Biochemist: How does a binder grip a site where aromatic and aliphatic side chains lie among carboxylates and arginines? It has to cover the greasy parts without leaving buried charges unpaired. The target is small ribosomal subunit protein eS17 from a Candidatus Bathyarchaeota archaeon.

The target sequence is: MGKVRTELVKRISLELMERYPEAFTDDFEENKRFLIELNLDISKRLRNRVAGYITRAVKRRKALEGEVEE

The starting minibinder, of 92 residues, is: MEMSLRELAEELRKIVSKKEVSKENVKEAIKYTKELIKVAKEEGKIDLAILGKARKVMGESALRKGQLTEKVLKKQMRNFRKLLKKLEEVLQ

In silico complex, binder last:
Amino acid sequence: MGKVRTELVKRISLELMERYPEAFTDDFEENKRFLIELNLDISKRLRNRVAGYITRAVKRRKALEGEVEE
Amino acid sequence: MEMSLRELAEELRKIVSKKEVSKENVKEAIKYTKELIKVAKEEGKIDLAILGKARKVMGESALRKGQLTEKVLKKQMRNFRKLLKKLEEVLQ
């Protein structure tokens, strides 16, 4: 079901962000390429969904912090 | 010939200490970071290797996008300086 897989994507994403707090950015392609470099044992489709979730989470965090352009 | 972590720290320090920032400095930092990733993995320094992968990807992304303003280049040098700091902690 889509809702169940969404919760899985969220769990994986939050664990990675906790494990590697400085490794992710607000750029989807950068995050996707880094996840590829980690060689995780997950499907390409799931990895891409995780990359999307992480990208959005980073953007939200930066917006809350009042971040200026880097 | 394979460089040691100490030799890699010396080369990265030279790059990130320059006052000028350039596309060539980013390319050179990526070159040494690739070797750093390899050597760090071989020596079991997994967190260092993972940080190296992240900084390499960020640098490669900047080069690919091609908008290499001074601000973007300084951000990349700051990223590599953080990698160097981690490497120096490992060497202590």

Structural biologist: The binder's third helix lies across target Y20, A23, F34 and L38, with acidic E22, D27, E30 and E37 nearby. All structures and binding effects here are computed predictions, with no bench measurement behind them. Each candidate mutates the best binder so far, the template.

Biochemist: Take A54->Y + S61->H + K65->A. A54 rests on target A23 and F34, S61 hydrogen-bonds to E30, and K65 pairs with D27 and E30. What happens?

Structural biologist: Predicted binding is greatly reduced, and no reliable pose emerges. Tyrosine may be too large for the alanine's place, but two polar contacts are altered as well, so the cause is unresolved.

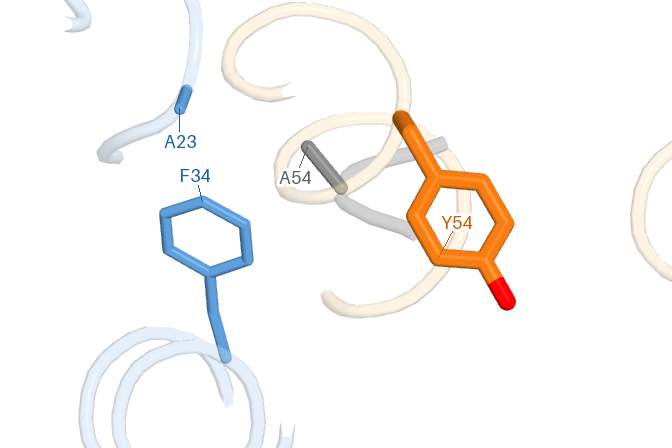
A54->Y overlaid on the template's pose, with the old side chain gray, the new one orange, and target A23 and F34 blue. The close-ups each come from a single predicted structure, whose polar contacts are dashed; the discussion ignores those that don't recur across predictions.

Biochemist: What about I50->A + V57->I + M58->R? On the target, I50 touches Y20, F34 and L38, V57 touches E30 and R33, and M58 touches A23 and T25.

Structural biologist: This is a better predicted binder and becomes the template. A50 keeps only target Y20, but I57 adds F34 and E37, while R58 stays against T25 and hydrogen-bonds to the backbone of E22 and A23. Isoleucine's extra carbon and arginine's donors plausibly outweigh the lost packing, though no mutation is tested alone.

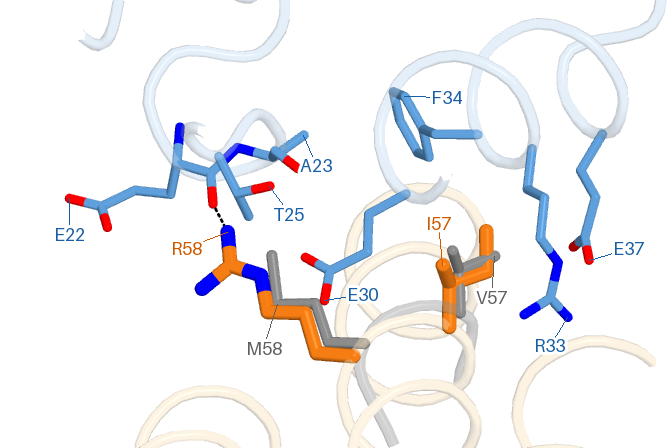
M58->R and V57->I with target E22, A23, T25, E30, R33, F34 and E37.

Biochemist: And K53->S? The lysine lies against target F34 and hydrogen-bonds to the backbone of E37.

Structural biologist: Predicted affinity rises, and the mutation is carried forward. S53 touches both target residues and hydrogen-bonds to E37. The gain belongs to this one change, probably because a short hydroxyl side chain fits the close approach better than a long, flexible lysine.

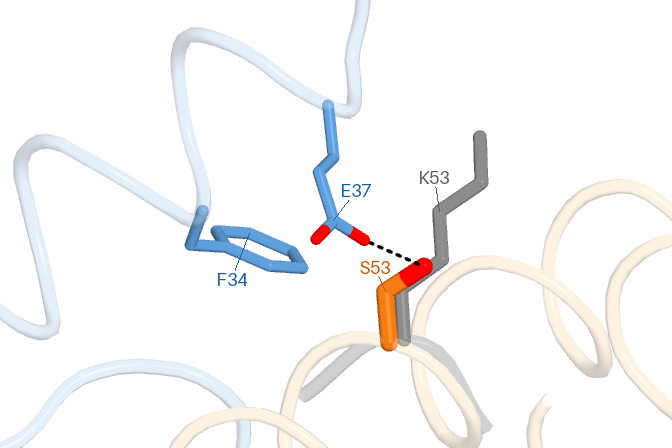
K53->S beside target F34 and E37.

Biochemist: How does K27->E + E60->Q + K82->Y fare? E60 forms a salt bridge with target R33, while binder K27 in helix 2 and K82 in helix 4 have no lasting partner.

Structural biologist: Predicted binding is improved, making this the template. Y82 now rests against target E22, while binder E27 and Q60 make no stable contact, and S53 loses its packing on target E37. The tyrosine may widen the interface, although its share cannot be separated from the charge changes.

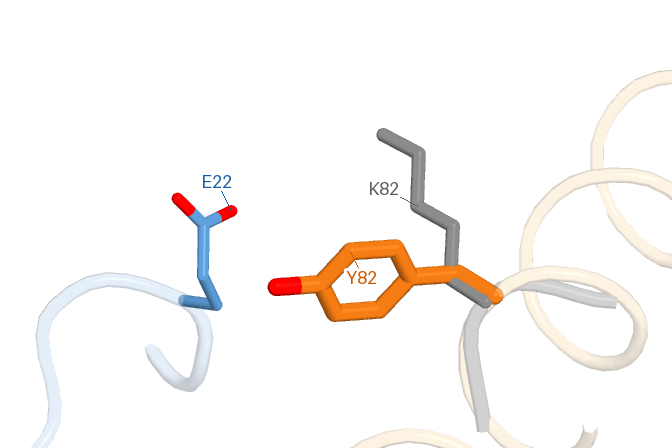
K82->Y beside target E22.

Biochemist: What of K41->E + D47->A + I57->V? K41 in helix 2 has no regular contact, D47 pairs with target R19, and I57 touches target E30, R33, F34 and E37.

Structural biologist: Predicted affinity falls sharply, with no dependable pose, so the template stays. Valine served at 57 in the starting design, which casts suspicion on the lost salt bridge or the added acid at 41.

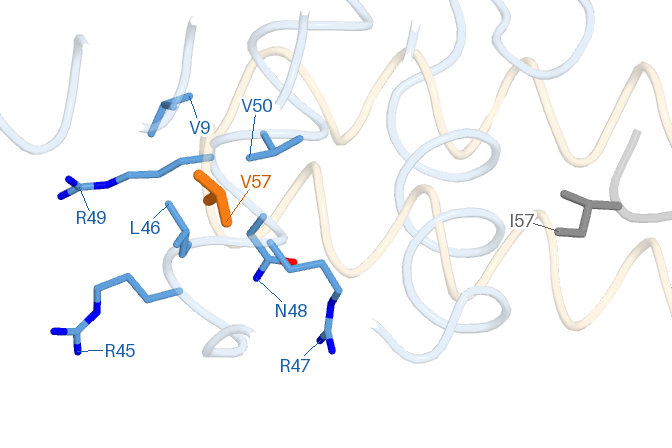
I57->V overlaid on the template's pose, with target V9 and R45 through V50.

Biochemist: And I57->Y + R64->E + Y82->I? I57 sits against the target helix bearing F34, R64 is near the like-charged target R33, and Y82 touches target E22.

Structural biologist: It is a much poorer predicted binder that cannot be placed with confidence. Glutamate ought to complement target R33, so crowding by tyrosine at 57 or loss of the ring at 82 seems likelier to blame.

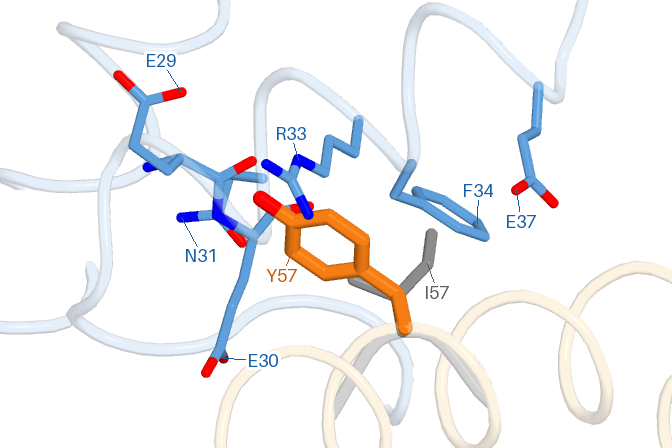
I57->Y overlaid on the template's pose, near target E30, R33, F34 and E37.

Biochemist: Consider A50->E + I57->F + R58->F. In this template A50 touches target Y20 and F34, I57 also meets F34, and R58 contacts T25 and the E22 backbone.

Structural biologist: Predicted binding is strongly reduced, and the pose is uncertain. Phenylalanine cannot donate arginine's hydrogen bond, a ring may crowd position 57, and glutamate brings charge to an aromatic patch. Any of these could contribute.

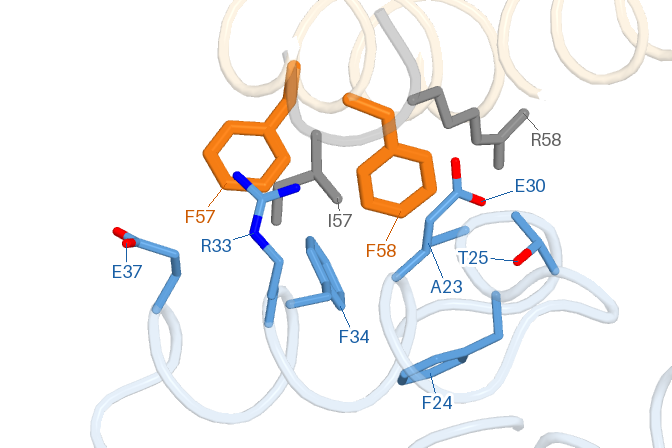
R58->F and I57->F with target A23, T25, E30, R33, F34 and E37.

Biochemist: What follows from A50->K + K56->G + R58->Q? A50 faces the target's aromatic pair, K56 pairs with its E37, and R58 bonds to its E22 backbone.

Structural biologist: Predicted affinity falls steeply, leaving no trustworthy contacts to read. Glycine removes a salt bridge and tends to loosen helices, and lysine may suit the aromatic patch poorly.

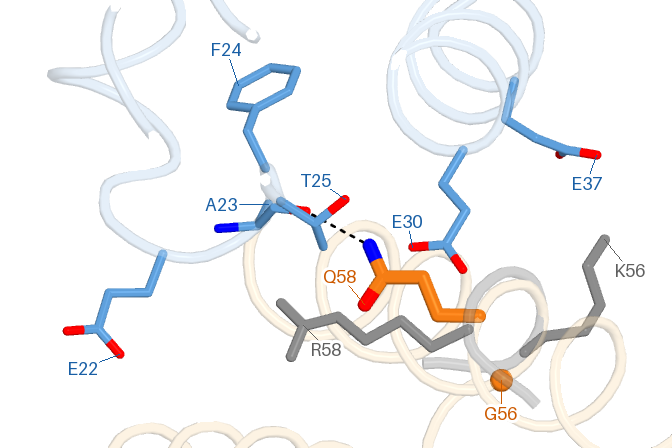
R58->Q and K56->G with target E22, A23, T25, E30 and E37.

Biochemist: How about D47->G + A54->E + R58->H? Their target partners are R19 for D47, A23 and F34 for A54, and E22 and T25 for R58.

Structural biologist: This is a far poorer predicted binder, without a settled pose. Burying a carboxylate against target F34 would probably be costly, and glycine cannot pair with R19.

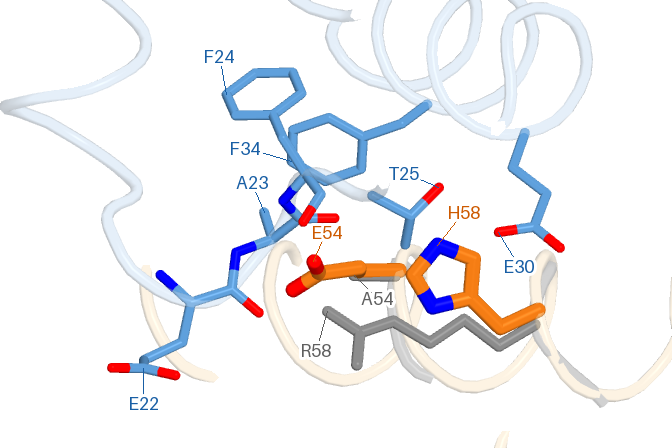
R58->H and A54->E overlaid on the template's pose, with target E22, A23, T25 and F34.

Biochemist: And D47->T + A50->T + L51->Y? D47 pairs with target R19, A50 meets Y20 and F34, and L51 only grazes E22.

Structural biologist: Predicted binding is greatly reduced, and the binder shifts. T50 retains both aromatic contacts and Y51 lies against target P21, bonding to its backbone, but T47 has no partner. The new contacts apparently fail to offset the lost salt bridge or the displacement.

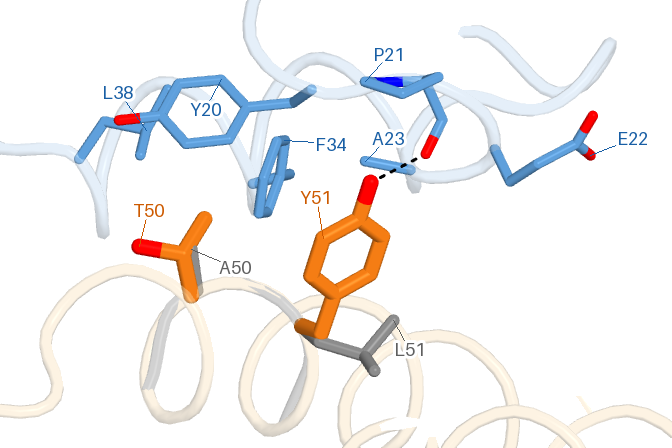
L51->Y and A50->T with target Y20, P21, E22 and F34.

Biochemist: What does A50->L + L51->F + R64->Y do? A50 sits on target Y20 and F34, L51 brushes E22, and R64 neighbors R33.

Structural biologist: Predicted affinity falls a long way, and no convincing pose appears. All three replacements are hydrophobic or aromatic, and their bulk may keep the helix from seating.

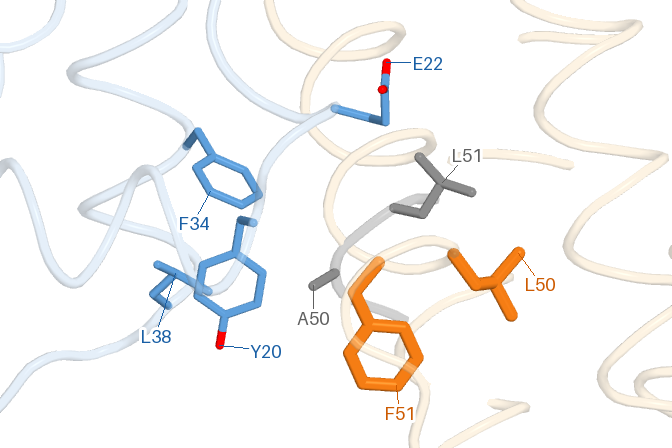
A50->L and L51->F overlaid on the template's pose, with target Y20, E22, F34 and L38.

Biochemist: Take K41->R + S61->R + R64->K. K41 has no stable partner, S61 touches and hydrogen-bonds to target E30, and R64 lies near R33.

Structural biologist: It is a much poorer predicted binder. Yet R41 bonds to the backbone of target E37, and R61 touches E30 and forms a salt bridge with D27, while K64 makes no lasting contact. The contacts do not readily explain this, though losing serine's hydrogen bond may matter.

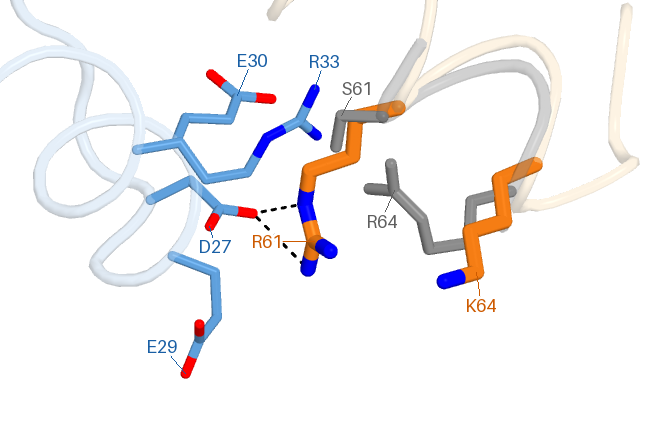
S61->R and R64->K with target D27, E29, E30 and R33.

Biochemist: What about D47->Q + A54->R + R58->K? On the target, D47 pairs with R19, A54 meets A23 and F34, and R58 reaches E22 and T25.

Structural biologist: Predicted binding is heavily reduced, with no reliable placement. Arginine may not fit where alanine sits, and neutral glutamine gives up the charge pairing with target R19.

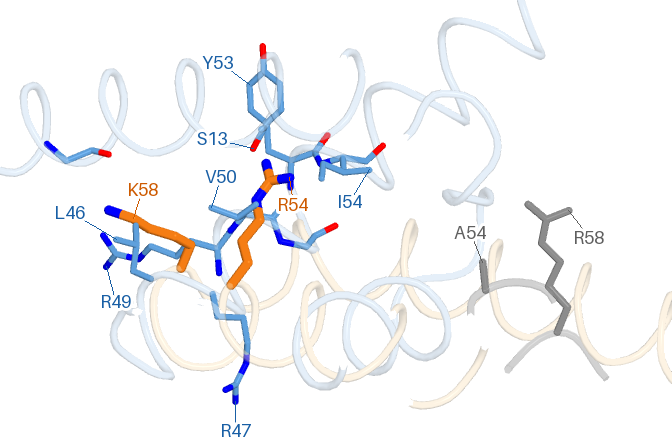
A54->R and R58->K overlaid on the template's pose, with target residues including R5, L46, R49 and Y53.

Biochemist: And D47->W + A50->Y + A54->W? D47 faces target R19, and the two alanines share F34, with Y20 and A23 on either side.

Structural biologist: Predicted affinity falls sharply, and the pose is unresolved. Aromatic rings can stack favorably, but here three large ones probably hold the surfaces apart, besides removing a salt bridge.

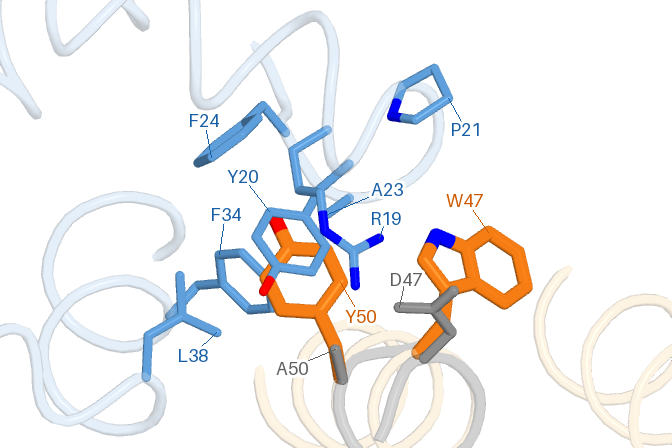
A50->Y and D47->W overlaid on the template's pose, with target R19, Y20, F34 and L38.

Biochemist: How does R55->M fare? The arginine hydrogen-bonds to the backbone of target E22.

Structural biologist: Predicted binding is essentially unchanged, and the template stays. M55 only skims target E22, while binder R58 gains a bond to the A23 backbone and S53 regains packing on E37. The lost bond seems either dispensable or compensated.

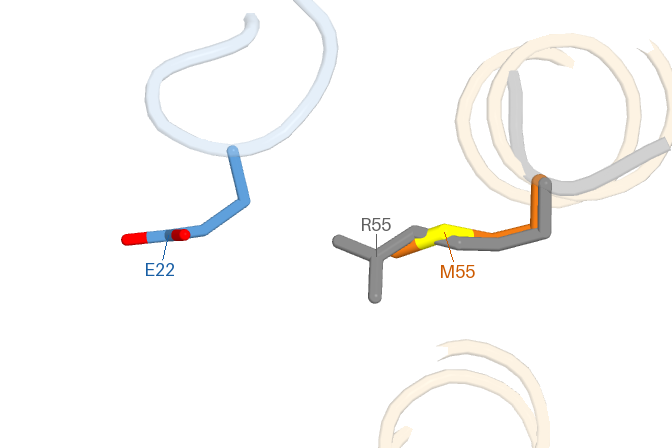
R55->M beside target E22.

Biochemist: Consider A50->Y + K56->N + R64->Y. A50 touches target Y20 and F34, K56 pairs with E37, and R64 is close to R33.

Structural biologist: This is a far poorer predicted binder. Y50 adds target L38 to its contacts, but N56 and Y64 have no steady partners, and binder S53 loses target F34. The missing salt bridge and disturbed packing may outweigh the ring's reach.

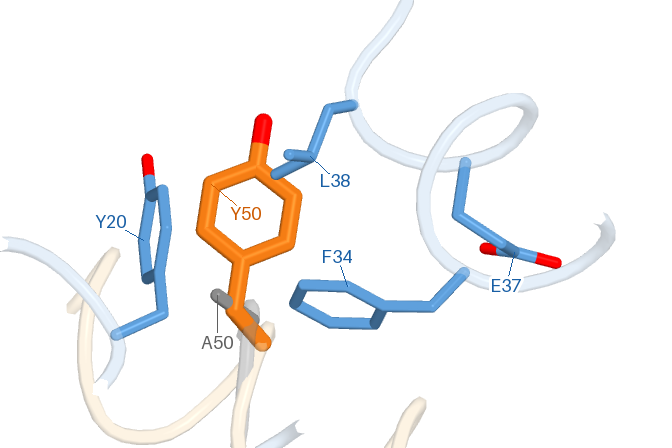
A50->Y with target Y20, F34, E37 and L38.

Biochemist: What of R55->V + R58->Q + Y82->K? Both arginines bond to the backbone of target E22, R58 also touches T25, and Y82 rests on E22.

Structural biologist: Predicted binding is about unchanged, so the template is kept. V55 makes no stable contact and Q58 keeps only target T25, but K82 touches E22 and forms a salt bridge with it. That pairing may make up for the lost backbone bonds.

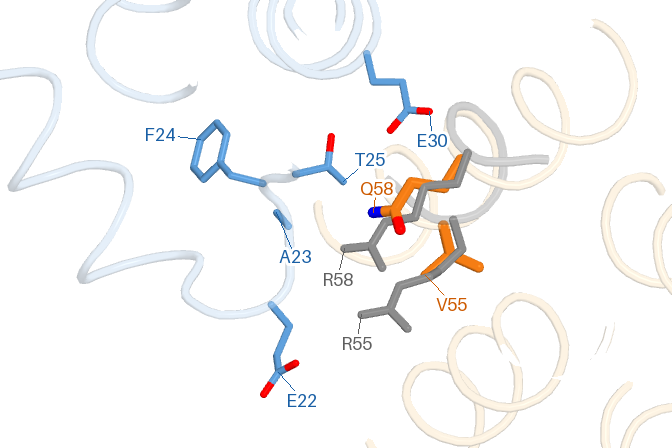
R58->Q and R55->V with target E22, A23, F24, T25 and E30.

Biochemist: Which design comes out best overall?

Structural biologist: The one carrying K27->E + I50->A + K53->S + V57->I + M58->R + E60->Q + K82->Y. It is a far better predicted binder than the start, with a confidently modelled interface.

Its sequence is: MEMSLRELAEELRKIVSKKEVSKENVEEAIKYTKELIKVAKEEGKIDLAALGSARKIRGQSALRKGQLTEKVLKKQMRNFRYLLKKLEEVLQ

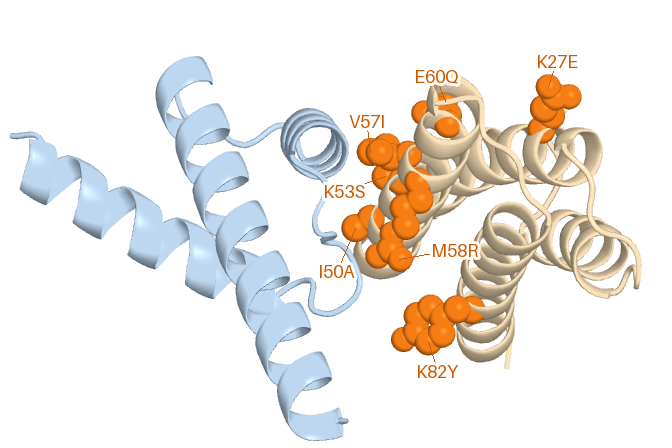
The final complex, with the target pale blue, the binder pale orange, and side chains that differ from the start as orange spheres.

Biochemist: So what does this target want from a binder?

Structural biologist: The predictions favor a closely seated helix with small side chains around target F34: alanine at binder positions 50 and 54, and serine at 53, the only gain traced to a single mutation. Isoleucine at 57 extends that packing. Around it, they favor binder D47 pairing with target R19, K56 with E37 and K65 with D27, plus S61 hydrogen-bonding to E30.

The edge near target E22 appears more forgiving. Binder R55, R58 and Y82 serve there, but methionine at 55 does about as well, as does valine at 55 combined with glutamine at 58 and lysine at 82.

The predictions disfavor candidates with bulky or charged residues at 50 and 54, rings at 57, larger residues at 61, or no salt bridge at 47 or 56. Replacing binder R64 never accompanies a gain, despite its like-charged neighbor. These warnings all come from combined mutations, so each is an inference about the individual position.